The binder covers a largely polar patch of its target, an HTH arsR-type domain-containing protein from Pseudomonadota. The patch spans several helices and a connecting loop, with acidic and basic side chains lying close together. The binder is an antibody Fv, numbered sequentially along each chain. All structures and binding effects described here are computed rather than measured.

Target: MADLFNTLSSGVRREIISLLKDKDLTAGEIADRLDVTKPTLSGHFNVLKSADLIIAERSGTTITYSLNTTVAEELLASLVGLLTSKEKDKG

Starting design: VH: QVQLVQSGAEVKKPGSSVKVSCKASGYTFTEYRMNWVRQAPGQGLEWMGRVSPNDGSTDYAEKFKKRVTITADKSTSTAYMELSSLRSEDTAVYYCARLAPYYPDGNYWGQGTLVTVSS VL: EIVLTQSPDFQSVTPKEKVTITCSANSAVSYIYWYQQKPDQSPKLWVHGTSKLESGVPSRFSGSGSGTDFTLTINSLEAEDAATYYCHHRDMDYSTFGGGTKVEIK

Predicted complex (target, then binder):
């Protein structure tokens, strides 16, 4: 939960996820849409990859990013479970 | 706290050049691209180009590619747009803009610089 | 190169009535932005990602669309909504704005 909160605390990272929900994209395509510099994007990609929210696939000299929908769905399920509980730690 | 402050209005003759400055503050200048957008009186917004301040790389709209030079000075956190071979139709307000969709604030625009080109 | 065509160029609308602004791309785009600009002011980002309202944008605004056709809607026009609205798209090498739609109160 803390890792999820930190991972999603950045507006840039939330926008990366939003873009990848619609289509797989290269780093350059994401940079152009976000209008941030490539070194800045590398830092955000590292955080998202560490949380397993995005997947990098290399094809030749191009790296294409995709949303890891399994992890995204698991995180959503965890949040829904938290919000529907009377007490966080009670079973 | 992000601010983009542009240089003052200019009156130019046809055939001359203009260089407009945009001083950025309140953020790390090298993390975001800086765009230039102009608006002629009573007309719409027209993207001219952008610079990546970290390495100076640029992308220019085809319409302006032969006449525009966009630069960035990391040491002063200042972007510049120079338009050469000015014509009367270049009379416009010139904006610098950080267009990144930075939630929750969106993006930031300079106050605009009126450039008037007249004989 | 992507060209964005807005329609209409101008609308004069009775308060409380619905405003519809369209933006058509010459080829499919993933999403667009909408900007609001009032006279003598810099543009303001109003909607990003086609449908996501920026902070402080009233809920009477909505954005929708996909492919080549996008819409900005004001469900019940208020006096403060009188402005020019621009659609905007960013590509790998280029950025482009639509021609704008000026909305006035009748």
């Amino acid at each position: 939960m803390a890792d999820l909160f930190n991972t999603l605390s950045s507006g840039v990272r939330r926008e990366i996820i939003s873009l990848l929900k619609d289509k797989d994209l290269t780093a350059g395509e994401i940079a152009d849409r976000l209008d941030v510099t490539k070194p800045t994007l590398s830092g955000h990609f590292n955080v998202l990859k560490s949380a397993d929210l995005i997947i990098a696939e290399r094809s030749g000299t191009t790296i294409t990013y995709s949303l890891n929908t399994t992890v995204a769905e698991e995180l959503l399920a965890s949040l829904v479970g938290l919000l529907t509980s009377k007490e966080k730690d009670k079973g | 706290q992000v601010q983009l402050v542009q240089s003052g209005a200019e009156v130019k003759k046809p055939g001359s050049s203009v260089k407009v400055s945009c001083k950025a503050s309140g953020y790390t200048f090298t993390e975001y691209r800086m765009n230039w957008v102009r608006q002629a009186p009573g007309q719409g917004l027209e993207w001219m180009g952008r610079v990546s301040p970290n390495d100076g790389s640029t992308d220019y709209a085809e319409k302006f590619k032969k006449r525009v030079t966009i630069t960035a000075d990391k040491s002063t956190s200042t972007a510049y747009m120079e338009l050469s071979s000015l014509r009367s139709e270049d009379t416009a307000v010139y904006y610098c803009a950080r267009l990144a969709p930075y939630y929750p604030d969106g993006n930031y625009w300079g106050q605009g610089t009126l450039v008037t080109v007249s004989s | 190169e992507i060209v964005l065509t807005q329609s209409p160029d101008f609308q004069s609308v009775t308060p409380k009535e619905k405003v519809t602004i369209t933006c058509s791309a010459n080829s499919a785009v993933s999403y667009i932005y909408w900007y609001q600009q009032k006279p003598d002011q810099s543009p303001k980002l109003w909607v990003h990602g086609t449908s996501k309202l920026e902070s402080g944008v009233p809920s009477r605004f909505s954005g929708s669309g996909s492919g080549t056709d996008f819409t900005l809607t004001i469900n019940s026009l208020e006096a403060e909504d009188a402005a020019t609205y621009y659609c905007h798209h960013r590509d790998m090498d280029y950025s482009t704005f639509g021609g704008g739609t000026k909305v006035e109160i009748k």

At the start, heavy-chain CDR-H1 pairs its backbone with the target loop at D35 and T37, and heavy-chain arginines form salt bridges with target D32 and D35. The light chain gathers around target R33, while CDR-H3 lies against target V12, R14 and E15. Each mutant is made from, and compared with, the incumbent, the best design so far.

## Mutant 1

Heavy-chain R50N/N54R replaces an arginine that pairs with target D35 and an asparagine that rests on target T37. The swaps are expected to weaken binding, so the starting design stays. The mutant cannot be placed reliably on the target. A likely cause is the loss of positive charge beside target D35, although neither swap is tested alone.

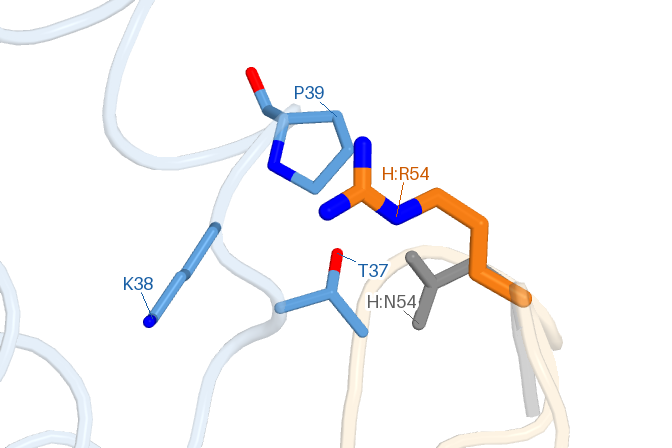
Heavy-chain N54R is overlaid on the incumbent's pose, with the old side chain gray, the new one orange and target T37, K38 and P39 blue. These views use one predicted model apiece and draw its polar contacts as dashes; the discussion ignores those that don't recur across predictions.

## Mutant 2

Heavy-chain E31N/R33K alters CDR-H1, where E31 lies against target T40 and R33 forms a salt bridge with target D32. The change is predicted to leave affinity about the same and is not kept. The asparagine hydrogen-bonds to target T40, the lysine preserves the salt bridge, and light-chain H48 loses its bond to target E15. The backbone pairing survives, which probably explains the tolerance.

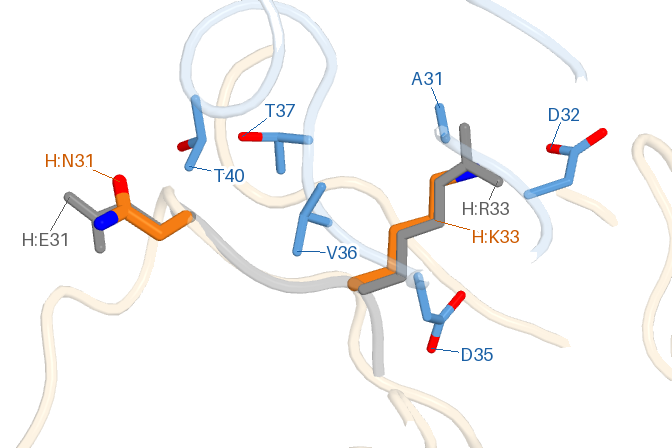
Heavy-chain E31N/R33K is shown with target D32, D35, T37 and T40.

## Mutant 3

Heavy-chain Y32R/R50S replaces the tyrosine lying against target V36 and the arginine paired with target D35. Carrying these swaps, the binder is predicted to attach far less firmly, and both are dropped. No dependable structure emerges. Serine cannot supply the salt bridge, but the new arginine may also contribute to the loss.

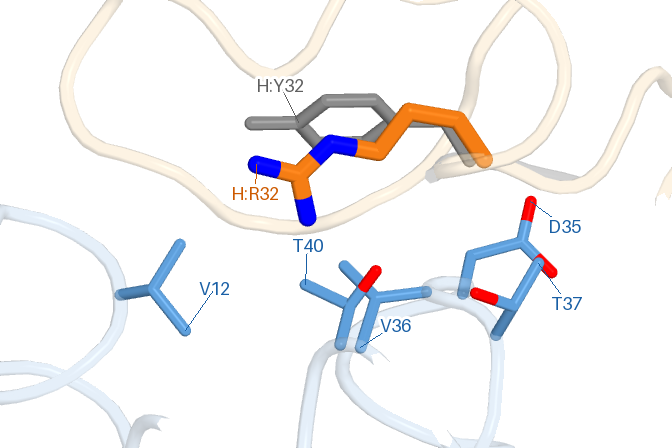
Heavy-chain Y32R is overlaid on the incumbent's pose with target V12, D35, V36 and T37.

## Mutant 4

Heavy-chain E31K comes with light-chain R90S. The glutamate contacts target T37 and T40, while the arginine bonds to the backbone of target D32 and R33 and leans on target D35. When you put both into the binder, predicted affinity falls sharply, so the incumbent stands. The new contacts are uncertain. Serine may be too short to fill the arginine's place, though the heavy-chain charge reversal could also matter.

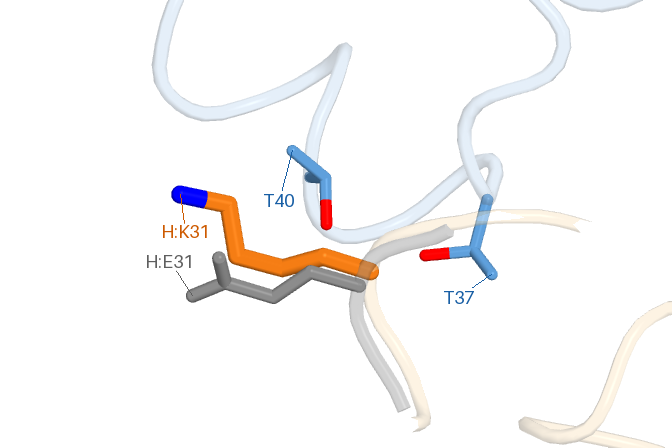
Heavy-chain E31K is overlaid on the incumbent's pose with target T37 and T40.

## Mutant 5

Heavy-chain S52H changes a serine with no steady target contact, and light-chain Y31E changes a tyrosine resting on target R33. Together they are expected to leave binding roughly as is, and neither is kept. The histidine grazes target T37, and the glutamate forms a salt bridge with target R33. Exposed ion pairs often gain little because both partners must shed water, which may apply here.

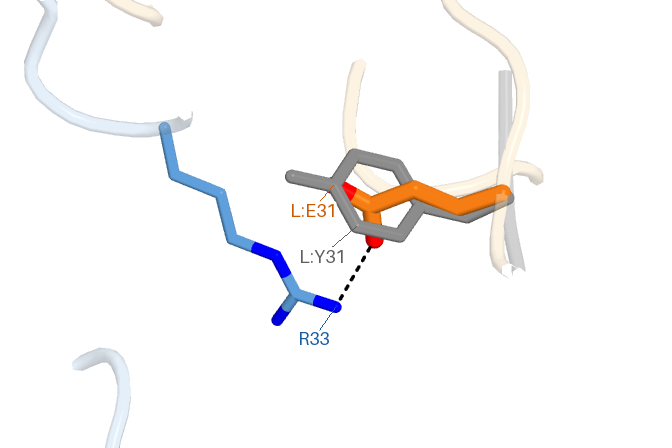
Light-chain Y31E is shown with target R33, the incumbent overlaid on the mutant's pose.

## Mutant 6

Heavy-chain Y32R and light-chain S30R replace the tyrosine against target V36 and a serine hydrogen-bonded to target R33. The change decreases the binder's computed affinity and is discarded. The binding geometry is unresolved. The light-chain arginine may repel target R33, and the heavy-chain arginine may be a poor neighbor for the nonpolar valine.

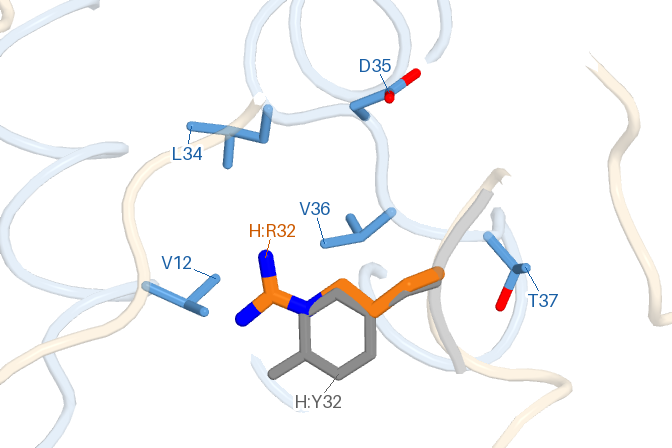
Heavy-chain Y32R is overlaid on the incumbent's pose with target V12, L34, D35 and V36.

## Mutant 7

Heavy-chain Y103R replaces a CDR-H3 tyrosine lying against target R14. Carrying it, the binder is predicted to attach about as firmly, and the incumbent remains. The arginine only brushes target G11, and the bond from light-chain H48 to target E15 disappears. The tyrosine's contact therefore seems to contribute little.

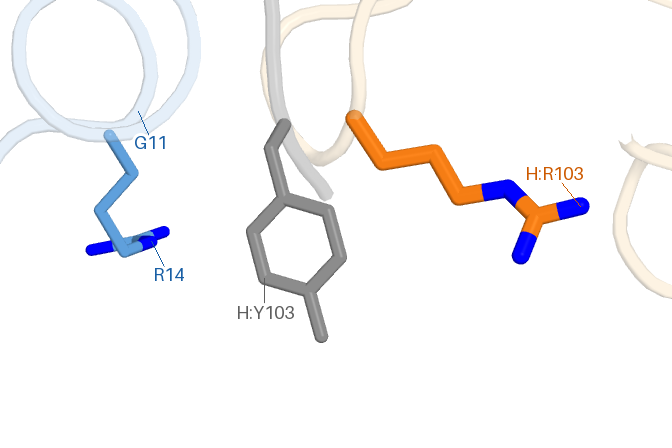
Heavy-chain Y103R is shown with target G11 and R14.

## Mutant 8

Heavy-chain Y32T puts a small, branched residue in place of the ring against target V36. When you make this swap, predicted affinity rises, and the mutant becomes the incumbent. The threonine touches target D35, V36 and T37 only lightly. Elsewhere, heavy-chain N54 reaches target P39 and light-chain M92 reaches target G28, while light-chain H48 releases target E15. A smaller side chain may let the surrounding loops settle better, which would also fit the losses in both mutants with a bulky arginine here.

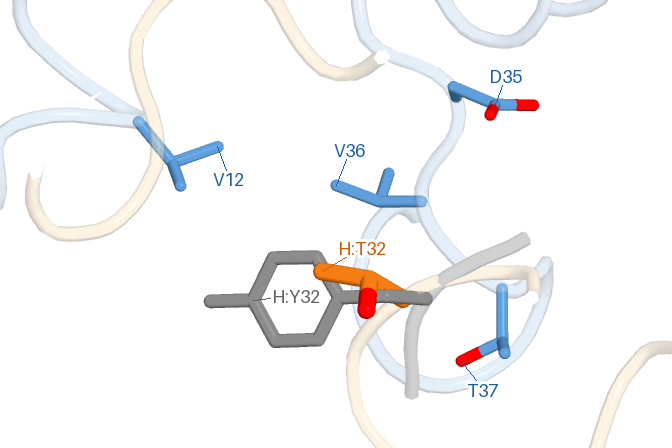
Heavy-chain Y32T is shown with target V12, D35, V36 and T37.

## Mutant 9

Heavy-chain Y103W enlarges a ring that now rests on target V12, and light-chain Y33F removes a hydroxyl bonded to the backbone of target R33. The pair is expected to leave binding much as it is and is not carried forward. The tryptophan skims target R14 and the phenylalanine skims target R33. Heavy-chain Y102 takes up the contact with target V12, perhaps offsetting the losses.

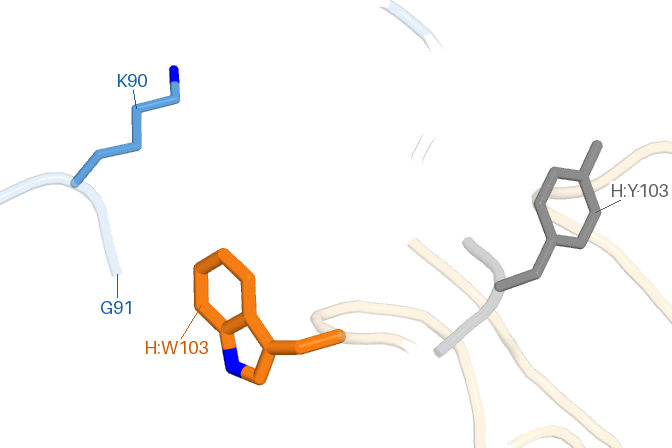
Heavy-chain Y103W is shown with target K90 and G91, the incumbent overlaid on the mutant's pose.

## Mutant 10

Heavy-chain Y102P replaces a tyrosine against target E15, and light-chain R90S replaces the arginine contacting target D32, R33 and D35. The change greatly decreases modelled affinity and is rejected. No trustworthy arrangement of the complex is found. Proline may distort CDR-H3, but light-chain R90S has now appeared in two large losses, which casts suspicion on the serine too.

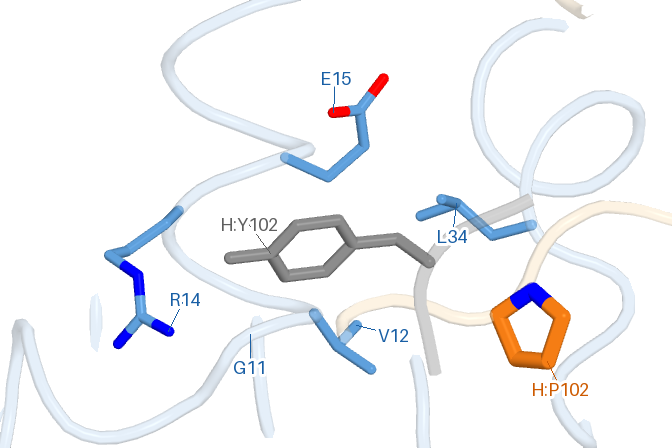
Heavy-chain Y102P is shown with target V12, R14, E15 and L34.

## Mutant 11

Light-chain R90K keeps the charge of the arginine that bonds to the backbone of target D32 and R33 and leans on target D35. With lysine, the binder is predicted to attach with about equal firmness, so the arginine stays. Of those contacts, only the bond to target R33 persists, while light-chain Y31 gains a contact with target L19. The arginine's full set of interactions appears dispensable.

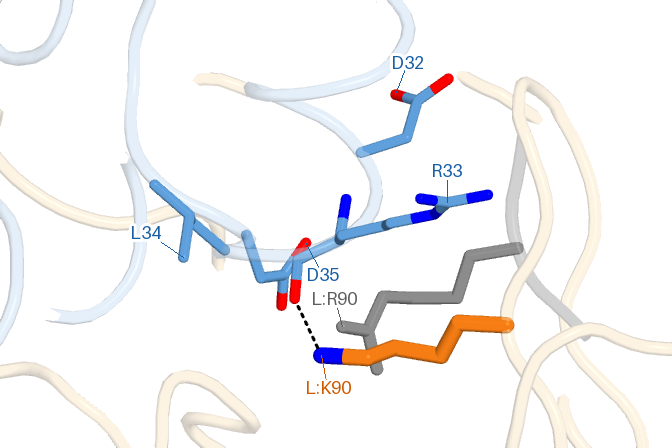
Light-chain R90K is shown with target D32, R33, L34 and D35.

## Mutant 12

Heavy-chain R50D reverses the charge of the CDR-H2 residue paired with target D35. When you put it into the binder, computed affinity falls steeply, and the swap is dropped. The contacts cannot be assigned with confidence, but an aspartate would probably repel target D35. This single swap supports the idea that losing the arginine also hurts mutants 1 and 3.

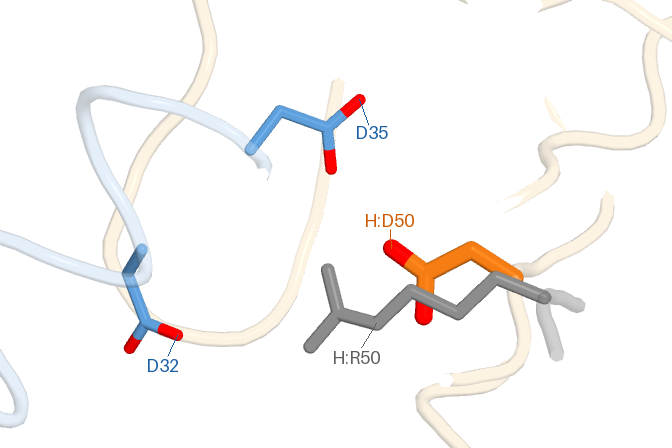
Heavy-chain R50D is shown with target D32 and D35.

## Mutant 13

Heavy-chain P53W replaces a CDR-H2 proline that just reaches target T37. It is expected to weaken binding greatly, so the proline stays. The mutant has no reliable placement, and so faint an original contact does not explain the loss. Proline may hold the loop in shape, or tryptophan may be too large for the space.

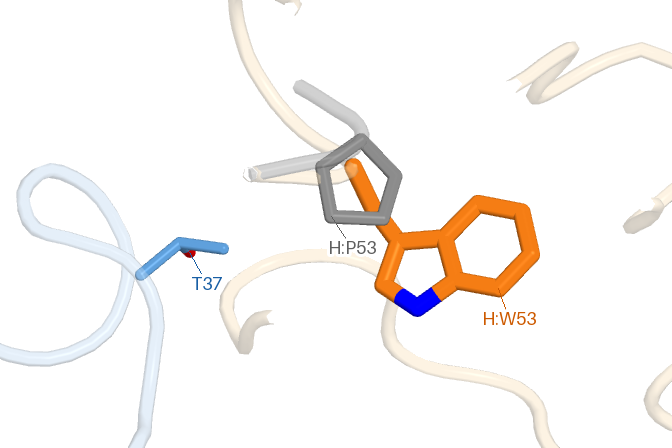
Heavy-chain P53W is overlaid on the incumbent's pose with target T37.

## Mutant 14

Heavy-chain R33K comes with light-chain Y31S. The arginine now forms salt bridges with target D32 and D35, and the tyrosine lies against target R33. The change increases predicted affinity, and both swaps enter the incumbent.

The lysine fits against target D32, D35 and V36, keeping the salt bridge to D32 and the backbone pairing with D35. The serine makes no steady contact. Heavy-chain R50 gains contacts with target D32, while the light chain loses some bonds to the target backbone. The slimmer lysine may give heavy-chain R50 room, though this mutant cannot separate the two swaps.

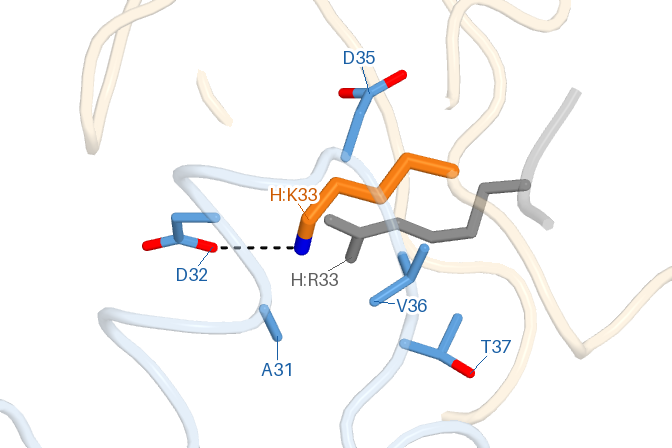
Heavy-chain R33K is shown with target D32, D35, V36 and T37.

## Mutant 15

Heavy-chain N107T alters a CDR-H3 residue with no lasting target contact. Light-chain R90I replaces the arginine that bonds to the backbone of target R33 and rests on target D35. Carrying both, the binder is predicted to attach more firmly, and it becomes the incumbent. The threonine also stays off the target, while the isoleucine lies against target R33 and D35. Taken with the lysine and serine mutants, this suggests that bulk matters more than charge at light-chain 90, although an indirect effect of the threonine remains possible.

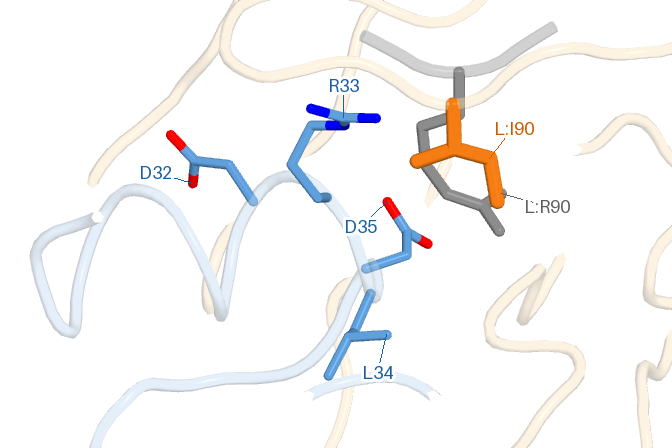
Light-chain R90I is shown with target D32, R33, L34 and D35.

## Mutant 16

Heavy-chain K33R restores arginine where lysine contacts target D32, D35 and V36. When you put it back, predicted affinity falls sharply, so the lysine stays. The arginine keeps the same contacts and adds a hydrogen bond to the backbone of target V36, so the contacts do not explain the loss. Because lysine brings no clear gain in mutant 2, its advantage probably depends on the surrounding residues.

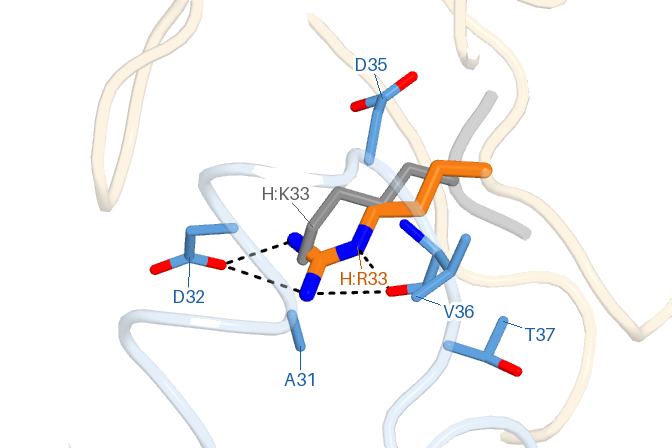
Heavy-chain K33R is shown with target D32, D35, V36 and T37.

## The resulting design

The best design is mutant 15, which carries heavy-chain Y32T/R33K/N107T and light-chain Y31S/R90I. It is predicted to bind far better than the starting design, and its interface is modelled with moderate confidence.

Final design: VH: QVQLVQSGAEVKKPGSSVKVSCKASGYTFTETKMNWVRQAPGQGLEWMGRVSPNDGSTDYAEKFKKRVTITADKSTSTAYMELSSLRSEDTAVYYCARLAPYYPDGTYWGQGTLVTVSS VL: EIVLTQSPDFQSVTPKEKVTITCSANSAVSSIYWYQQKPDQSPKLWVHGTSKLESGVPSRFSGSGSGTDFTLTINSLEAEDAATYYCHHIDMDYSTFGGGTKVEIK

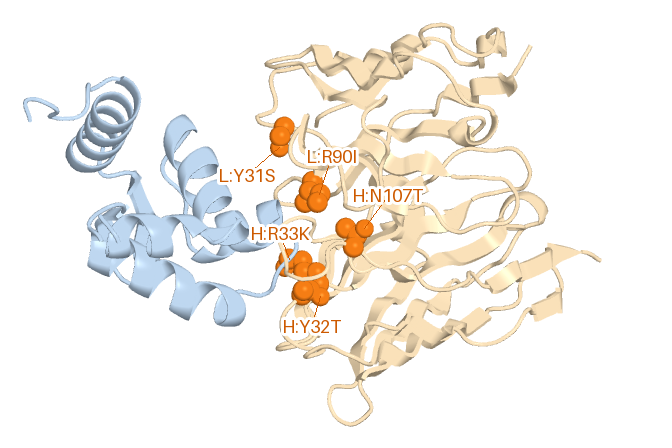
The final complex shows the target in pale blue, the binder in pale orange and the side chains that differ from the start as orange spheres.

## What the target asks of a binder

The predictions favor a binder centered on the target stretch from D32 to T37. CDR-H1 pairs with its backbone, heavy-chain N35 hydrogen-bonds to target D35, and positive side chains meet the aspartates: arginine at heavy-chain 50 and, in the final setting, lysine at heavy-chain 33.

Around this center, they favor a small residue such as threonine at heavy-chain 32 and a substantial side chain, not necessarily charged, at light-chain 90. Heavy-chain Y102 covers target G11, V12 and E15, whereas heavy-chain 103 and light-chain 31 appear tolerant of change.

They argue against removing or reversing the charge at heavy-chain 50 and against tryptophan in place of heavy-chain P53. Arginine at heavy-chain 32, proline at heavy-chain 102 and serine at light-chain 90 also look best avoided, although that evidence comes only from paired swaps.